Biochemist: How does an antibody grip a surface that mixes oily side chains, charged groups and exposed backbone? That is the problem posed by this site on a bacterial RidA family protein.

The target sequence is: MQSGAVYSDQAPAAVGPYSQARWAGDFLFVSGQIGLEPAKGQLVNGGVQFQAIQAMRNLAAILQAAGLGWTQVVKVTIFLANMVDFAVVNQAYASFFEEGAALPARVCVAVAGLPKGALVEIEAVACKG

The starting antibody Fv is: VH: QVQLQESGPGLVKPSETLSLTCTVSGFSVSKYNLHWVRQAPGKGLEWLGVIRVFGLADYNTPFTSRLTISVDTSKNQFSLKLSSVTAADTAVYYCARRQWNAKPHWGQGTLVTVSS VL: EIVLTQSPDFQSVTPKEKVTITCRASQSVSTSLHWYQQKPDQSPKLLIKHASELSSGIPSRFSGSGSGTDFTLTINSLEAEDAATYYCQQLQTMLRTFGQGTKLEIK

Modelled complex:
Amino acid sequence: MQSGAVYSDQAPAAVGPYSQARWAGDFLFVSGQIGLEPAKGQLVNGGVQFQAIQAMRNLAAILQAAGLGWTQVVKVTIFLANMVDFAVVNQAYASFFEEGAALPARVCVAVAGLPKGALVEIEAVACKG
Amino acid sequence: QVQLQESGPGLVKPSETLSLTCTVSGFSVSKYNLHWVRQAPGKGLEWLGVIRVFGLADYNTPFTSRLTISVDTSKNQFSLKLSSVTAADTAVYYCARRQWNAKPHWGQGTLVTVSS
Amino acid sequence: EIVLTQSPDFQSVTPKEKVTITCRASQSVSTSLHWYQQKPDQSPKLLIKHASELSSGIPSRFSGSGSGTDFTLTINSLEAEDAATYYCQQLQTMLRTFGQGTKLEIK
């Protein structure tokens, strides 16, 4: 069975009652990632563009621990502190995909607030099959 | 037309730092993923790393302690520094541009020999 | 790290023959595999993307197939200009890796 929690020491450790990711059948549900540097657990400096890159790196590490890559990601949700950041976050996001990639379905919304005062949070659903 | 051109010293002494520049035209270094790949004489291709938008790089595992990739947007260039080189680092070095919505473009390559 | 093993390492071929080159991945890469052609003293040229999609400007005698761990590049009716070294590259993980190469020479 592929059920169970997924863990990567290359992504921020869970600091509450959640897993970095969980299998449910062929689907992997990855917890939302903010721009935390994995070793220190602090938001990276430099603003939303650097937080977005780090959030994507954190997702990539969790996917890799599950034996998956971006080509298996079927859904992405992007949460922004402010919609004015959409274009720059989209640039960061796009940099993780290569030519001809099957791209995930995606939604992007602005929210009232994010954990630790983050400017962006990204979650993913992947399918191994 | 999209072009990439590698430049730098062709000879580097052991234990020193190999430094290369890729000068690009037809696009902005700030808009694309920029890669370094090398090929030792008579051997296959080896991916070294990528620098993404906003100047953040990811490196192949054997190179994480020795390799730095950086971008200079004012000159439309990106560069490679590989420290503590040995004869095993002798290779043709290629720069390349890749993105989800564009086909890859490669430079011509430049030979770097590591020798006393 | 995903290791890609190509077969054969070298093949001497006659024009107009059908040529098959294989690439085996140490773990599944789904369809995230490219094929490159490299002629002497030239940079690599993308032939096939995502296992089976022909890159623009590439002759239709080239084709690719496979998924998971086993992939094939086929040249139907080899031309003299196809003498080159061929590499597979996986894009499944952030750590892109290449196969060791397959050299084709004309008899």
């Amino acid at each position: 069975m592929q059920s169970g929690a997924v863990y990567s020491d290359q992504a921020p450790a869970a600091v509450g009652p959640y897993s970095q990711a969980r299998w449910a059948g062929d689907f992997l549900f990855v917890s939302g990632q903010i721009g935390l540097e994995p070793a220190k657990g602090q938001l990276v400096n430099g603003g939303v563009q650097f937080q977005a890159i780090q959030a994507m790196r954190n997702l990539a590490a969790i996917l890799q621990a599950a034996g998956l890559g971006w080509t298996q990601v079927v859904k992405v949700t992007i949460f922004l502190a402010n919609m004015v950041d959409f274009a720059v976050v989209n640039q960061a996001y796009a940099s993780f995909f290569e030519e001809g990639a099957a791209l995930p379905a995606r939604v992007c919304v602005a929210v009232a607030g994010l954990p630790k005062g983050a400017l962006v949070e990204i979650e993913a659903v992947a399918c191994k099959g | 037309q999209v072009q990439l051109q590698e430049s730098g010293p062709g000879l580097v002494k052991p234990s020193e730092t190999l430094s290369l520049t890729c000068t690009v035209s037809g696009f902005s270094v700030s808009k694309y993923n920029l890669h370094w790949v090398r090929q030792a004489p008579g051997k296959g291709l080896e991916w070294l790393g990528v620098i993404r938008v906003f100047g953040l790089a990811d490196y192949n595992t054997p190179f994480t302690s020795r390799l730095t990739i950086s971008v200079d947007t004012s000159k439309n260039q990106f560069s490679l520094k590989l420290s503590s080189v040995t004869a095993a680092d002798t290779a043709v070095y290629y720069c390349a541009r890749r993105q989800w919505n564009a086909k890859p473009h490669w430079g011509q390559g430049t030979l770097v020999t590591v020798s006393s | 790290e995903i290791v890609l093993t190509q077969s054969p390492d070298f093949q001497s071929v006659t024009p107009k023959e059908k040529v098959t080159i294989t690439c085996r991945a140490s773990q599944s890469v789904s369809t995230s595999l490219h094929w490159y052609q490299q002629k002497p003293d030239q940079s690599p040229k993308l032939l096939i993307k995502h296992a089976s999609e022909l890159s623009s400007g590439i002759p239709s005698r080239f084709s690719g197939s496979g998924s998971g761990t086993d992939f094939t590049l086929t040249i139907n009716s080899l031309e003299a200009e196809d003498a080159a070294t061929y590499y597979c590259q996986q894009l499944q993980t952030m750590l892109r890796t290449f196969g060791q190469g397959t050299k084709l020479e004309i008899k």

Structural biologist: The site spans helices and loops, and any polar group buried there needs a partner to replace water. I'll mark the binder's heavy and light chains H: and L: and leave target residues unprefixed, numbering each chain sequentially. All the structures and outcomes here come from computation, not experiment.

Biochemist: Take L:E53Q, at a CDR-L2 glutamate with no stable target contact. Should it bind worse than the starting design?

Structural biologist: No, it is predicted to bind better, and it becomes the running best. The glutamine hydrogen-bonds to the G100 backbone, which L:H50 stops doing, and L:T93 gains contact with Q64. An amide can donate that bond, and removing a negative charge near E98 and E99 may also help.

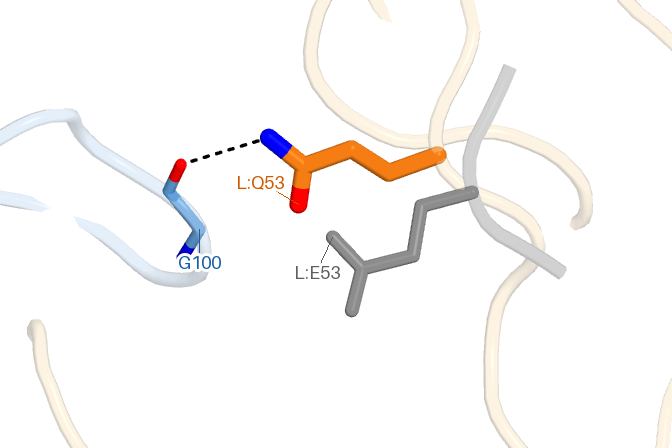
L:E53Q beside G100, with the old side chain gray, the new one orange and target residues blue. These views use one predicted model apiece and draw its polar contacts as dashes; the description keeps to bonds found in a majority of the models.

Biochemist: H:F54S replaces a CDR-H2 ring lying against Q49, F50, V88, Q91 and A92. Is that better or worse than the running best?

Structural biologist: Far worse; predicted binding drops sharply. Serine touches only Q49 and I53. Elsewhere, L:H34 loses its hydrogen bond to E99 and L:S30 gains one to Q72. A small polar group probably cannot cover the helical surface that the ring buries.

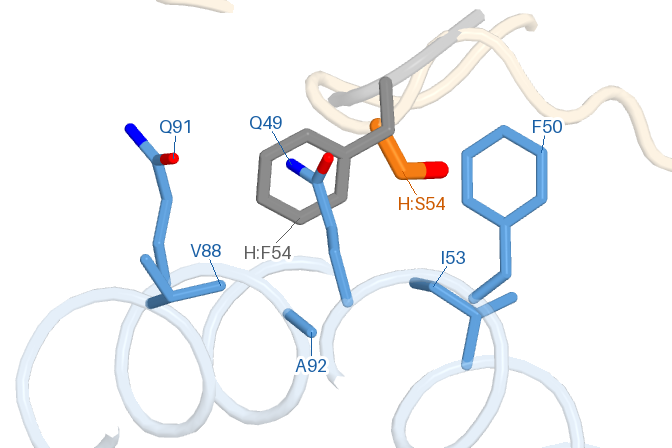
H:F54S among Q49, F50, I53, V88, Q91 and A92.

Biochemist: Explain what H:R98N+H:A102N does. In CDR-H3, the arginine forms salt bridges with E98 and E99, while the alanine just grazes E99.

Structural biologist: It impairs modelled binding. H:N98 hydrogen-bonds to E98, and H:N102 still only grazes E99. L:K49 picks up a salt bridge to E99, but H:P104 and H:H34 let go of that residue. A looser hold on the glutamates may be responsible, though the two substitutions cannot be judged separately.

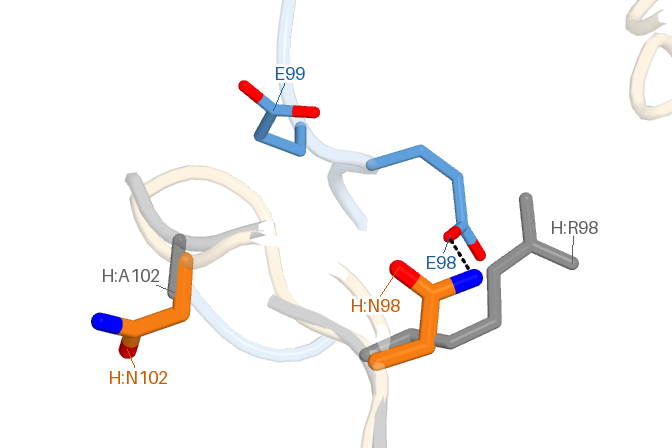
H:R98N+H:A102N beside E98 and E99.

Biochemist: In H:V53L+H:W100Y, the CDR-H2 valine touches Q91. The CDR-H3 tryptophan rests on A94, F97 and L103, with a backbone hydrogen bond to F97. Should this design bind worse?

Structural biologist: Yes, it is predicted to fall below the running best. Leucine still touches Q91, tyrosine keeps the tryptophan's partners and adds E98, and L:S30 gains a hydrogen bond to Q72. These contacts don't explain the drop, and either substitution could cause it.

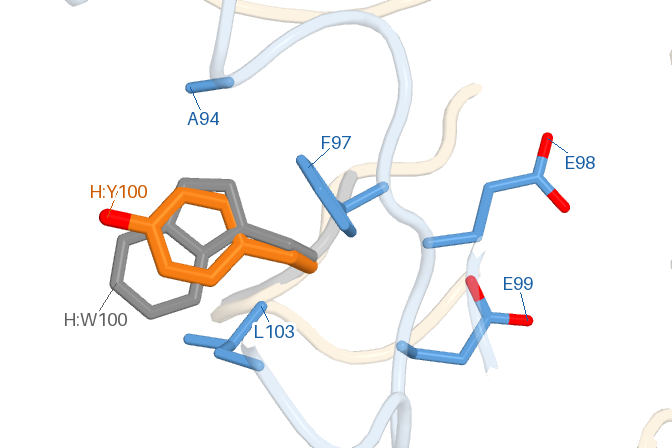
H:W100Y with A94, F97, E98, E99 and L103.

Biochemist: I'm deciding whether to order H:F54W, which enlarges the ring that meets Q49, F50, V88, Q91 and A92. Better or worse?

Structural biologist: Worse; computed binding drops. Tryptophan keeps those neighbours and reaches I53 too, while L:S30 again bonds to Q72. Since serine also loses, I infer that this spot favors a particular size and shape, which phenylalanine matches more closely than either.

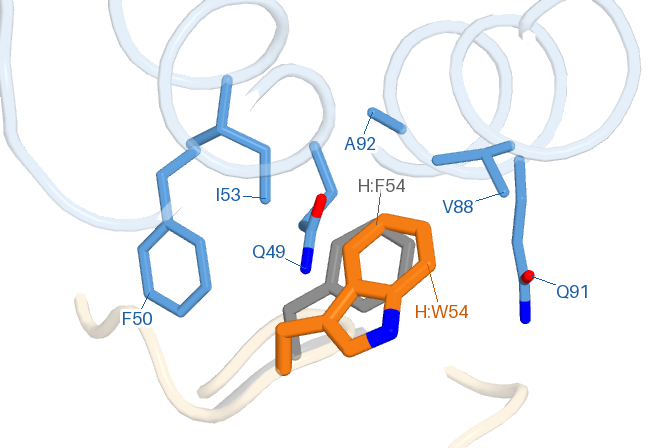
H:F54W among Q49, F50, I53, V88, Q91 and A92.

Biochemist: What does H:V53E+H:L56K do? Both sit in CDR-H2, the valine against Q91 and the leucine against F50 and I53.

Structural biologist: It severely impairs predicted binding. The complex cannot be placed reliably, so I can't describe new contacts. Burying charge is costly, and lysine seems a poor partner for the oily F50 and I53, but the glutamate could contribute too.

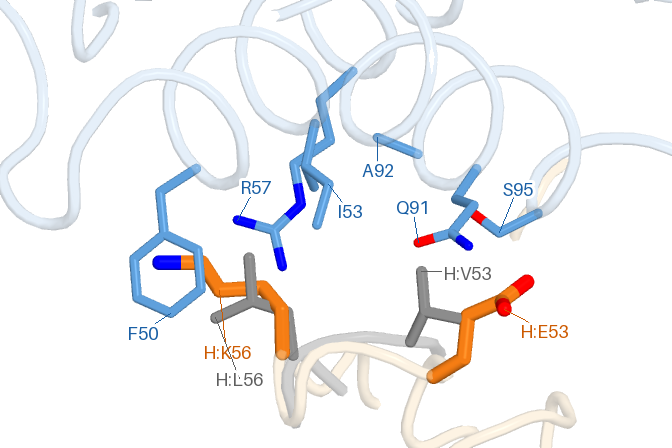
H:V53E+H:L56K with F50, I53, R57, Q91, A92 and S95.

Biochemist: L:L91F changes a CDR-L3 leucine that leans on E98. Should it bind worse than the running best?

Structural biologist: No, the prediction is about the same, so leucine stays. Phenylalanine also leans on E98, and its extra bulk apparently finds nothing more to grip.

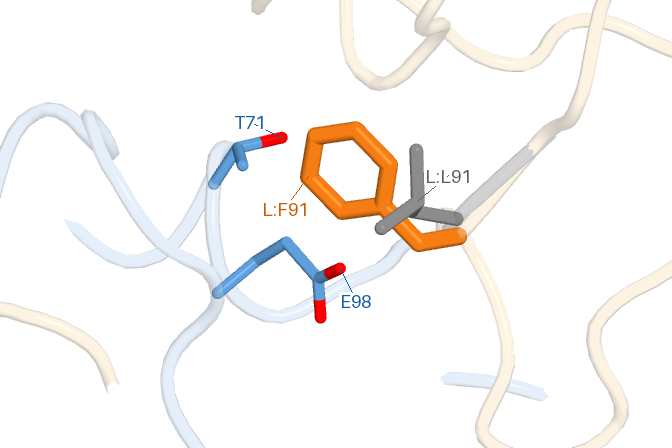
L:L91F near T71 and E98.

Biochemist: Would H:V53T, at the valine touching Q91, bind better or worse?

Structural biologist: Neither; expected binding is about the same, and valine stays. Threonine keeps the Q91 contact, and the H:S30 backbone gains a hydrogen bond to Q91. Threonine's branched shape resembles valine's, which may be why it is tolerated.

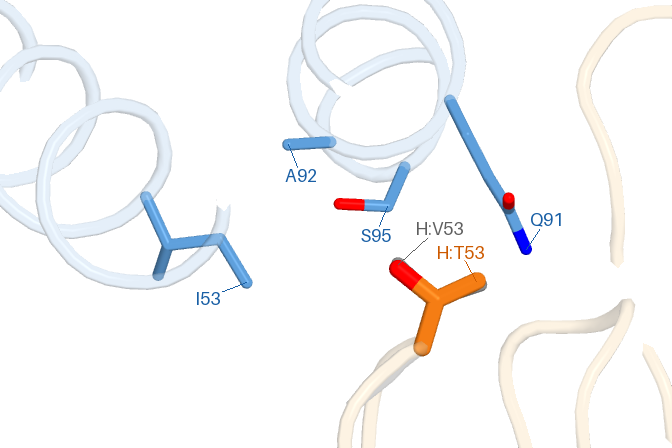
H:V53T with I53, Q91, A92 and S95.

Biochemist: Explain H:L56I+H:R98A. The leucine covers F50 and I53, and the arginine pairs with E98 and E99.

Structural biologist: It enhances predicted binding, and both substitutions join the running best. Isoleucine still covers F50 and I53, alanine makes no lasting contact, and the framework residue L:K49 pairs with E99. Contacts lapse between H:F54 and F50, H:W100 and L103, and H:P104 and E99. With L:R96 already pairing with E98, the heavy-chain arginine may be dispensable. But L:K49 also steps in with H:R98N+H:A102N, so that bridge alone cannot explain the gain, and neither substitution can take sole credit.

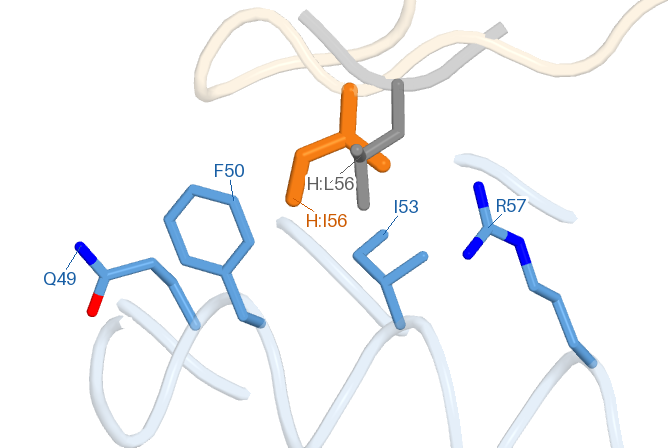
H:L56I with Q49, F50, I53 and R57.

Biochemist: H:L34H alters a CDR-H1 leucine with no consistent target contact. Should I expect weaker binding?

Structural biologist: No, it is modelled as about equal to the running best and isn't kept. Histidine doesn't engage the target either, which probably explains the indifference.

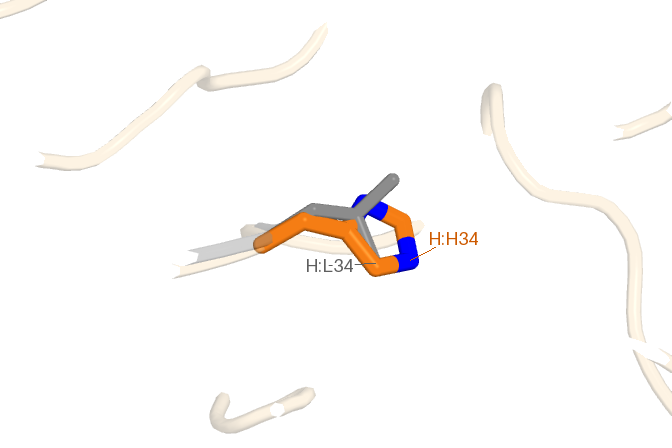
H:L34H, with no target residue close enough to draw.

Biochemist: H:W100K replaces the tryptophan, which now lies against A94, F97 and E98 and bonds to the F97 backbone. Does binding rise or fall?

Structural biologist: It falls in the prediction. Lysine touches only E99, and hydrogen bonds disappear from H:Q99 to E99 and from L:Q53 to G100. A positive charge might seem suited to this acidic loop, but a flexible chain probably cannot replace the broad ring that supports the neighbouring contacts.

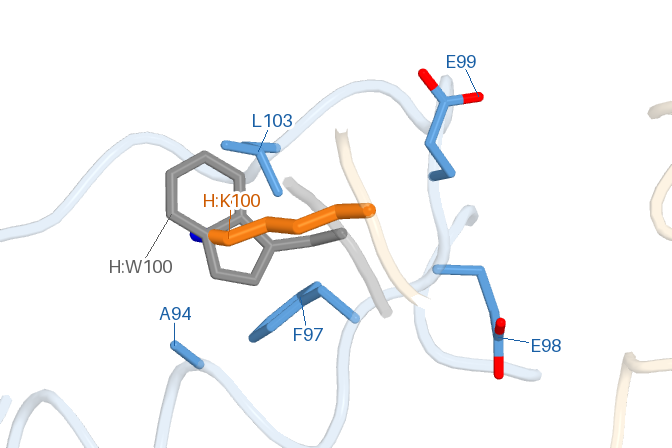
H:W100K with A94, F97, E98, E99 and L103.

Biochemist: What does L:S52N do, at a CDR-L2 serine with no persistent partner on the target?

Structural biologist: It leaves computed binding essentially unchanged, so serine stays. Asparagine finds no partner either, suggesting that this position contributes little, even next to L:Q53.

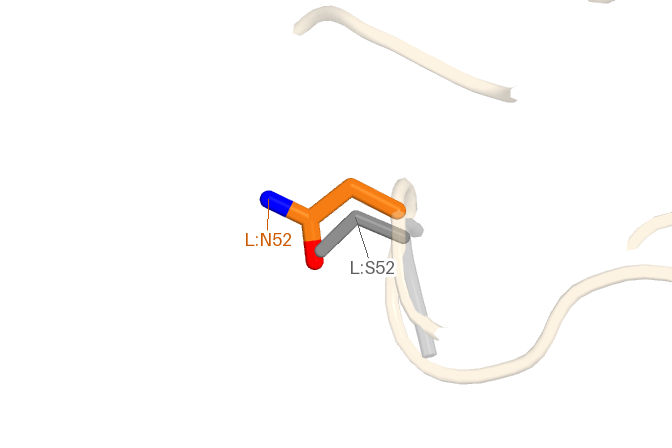
L:S52N, with no target residue near enough to show.

Biochemist: H:A98T changes the CDR-H3 alanine, which has no lasting target contact. Should this design bind worse?

Structural biologist: No, it is expected to bind better, and it becomes the running best. Threonine only brushes E98. H:W100 regains L103 but loses its E98 contact and its backbone bond to F97. The branched side chain may adjust how the loop seats the tryptophan, though the contacts don't settle that.

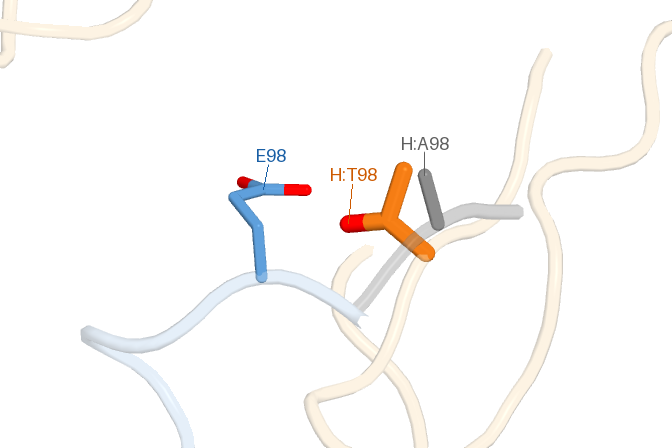
H:A98T beside E98.

Biochemist: I'm weighing H:Q99G, where the CDR-H3 glutamine bonds backbone to backbone with E99. Better or worse?

Structural biologist: Neither; predicted binding is similar, and glutamine stays. Glycine makes the same bond, and H:W100 recovers its backbone bond to F97. This position seems to work through its main chain.

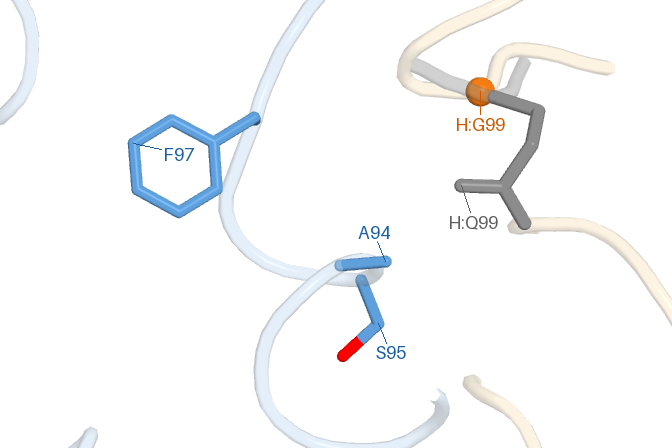
H:Q99G with A94, S95 and F97.

Biochemist: Explain the effect of L:S30P+L:T93I. The CDR-L1 serine touches Q72, and the CDR-L3 threonine touches Q64.

Structural biologist: Modelled binding is about unchanged, and neither is carried forward. Proline and isoleucine keep those respective contacts, while L:Q92 loses its hydrogen bond to the G67 backbone. These contacts may not need hydroxyl groups, although opposing effects could cancel.

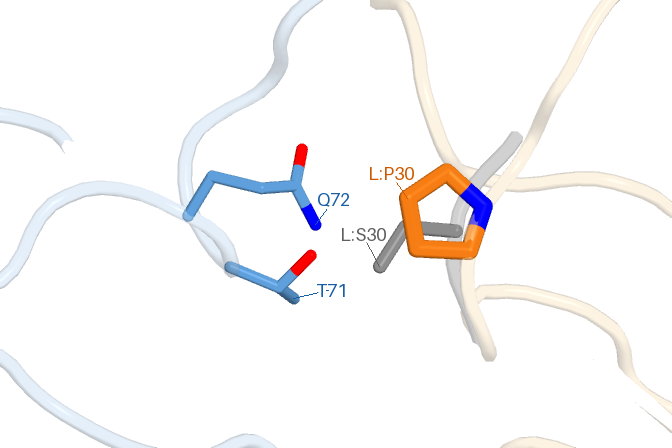
L:S30P near T71 and Q72.

Biochemist: L:S32N replaces a CDR-L1 serine that hydrogen-bonds to T71. Should it bind worse than the running best?

Structural biologist: No, about the same by prediction, so serine stays. Asparagine keeps the bond and also presses against T71. Either small polar side chain appears adequate.

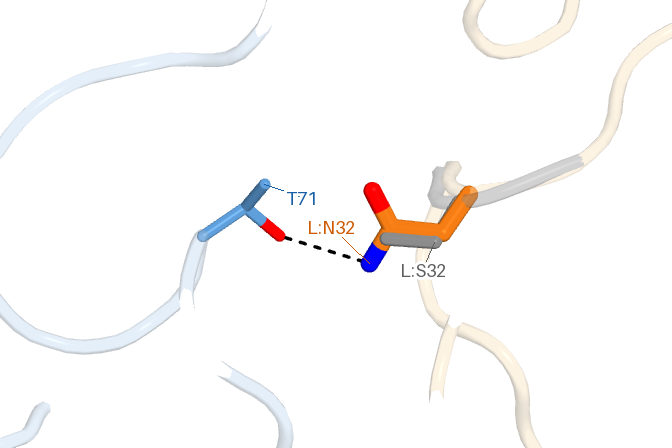
L:S32N beside T71.

Biochemist: Which design comes out best overall?

Structural biologist: The one carrying H:L56I+H:R98T+L:E53Q relative to the start, with the threonine arriving by way of alanine. It is predicted to bind far better than the starting design, and its interface is modelled with confidence.

Its sequence is: VH: QVQLQESGPGLVKPSETLSLTCTVSGFSVSKYNLHWVRQAPGKGLEWLGVIRVFGIADYNTPFTSRLTISVDTSKNQFSLKLSSVTAADTAVYYCARTQWNAKPHWGQGTLVTVSS VL: EIVLTQSPDFQSVTPKEKVTITCRASQSVSTSLHWYQQKPDQSPKLLIKHASQLSSGIPSRFSGSGSGTDFTLTINSLEAEDAATYYCQQLQTMLRTFGQGTKLEIK

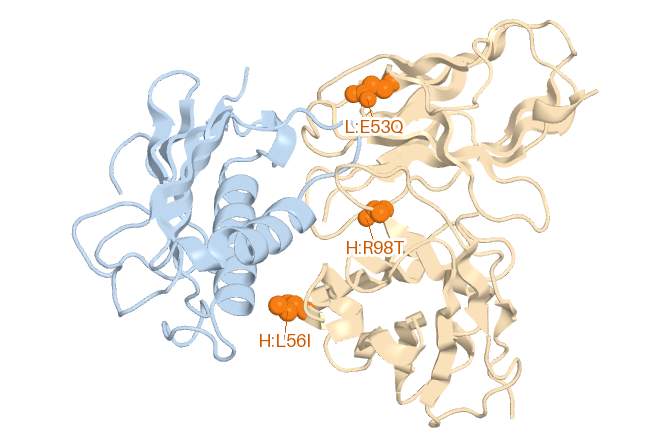
The whole final complex, with the target pale blue, the binder pale orange and side chains that differ from the start as orange spheres.

Biochemist: So what does this target want from a binder?

Structural biologist: The predictions favor two aromatic anchors: H:F54 against Q49, V88, Q91 and A92, and H:W100 against A94, F97 and L103. Alongside them, they favor an aliphatic residue such as H:I56 over F50 and I53, and valine or threonine at H:53.

Polar partners surround these anchors. Neutral L:Q53 is preferred to glutamate beside the G100 backbone. In the model, L:R96 and L:K49 pair with E98 and E99, H:D58 pairs with R57, and H:N33 and H:R52 bond to the S95 backbone, though no substitution tests those residues. H:98 need not be charged, and threonine outranks alanine there.

The predictions argue against serine or tryptophan at H:54, lysine at H:100, and the combinations H:V53L+H:W100Y, H:R98N+H:A102N and especially the doubly charged H:V53E+H:L56K. They favor side chains that match the local shape and polarity, since extra contacts alone do not reliably improve a design.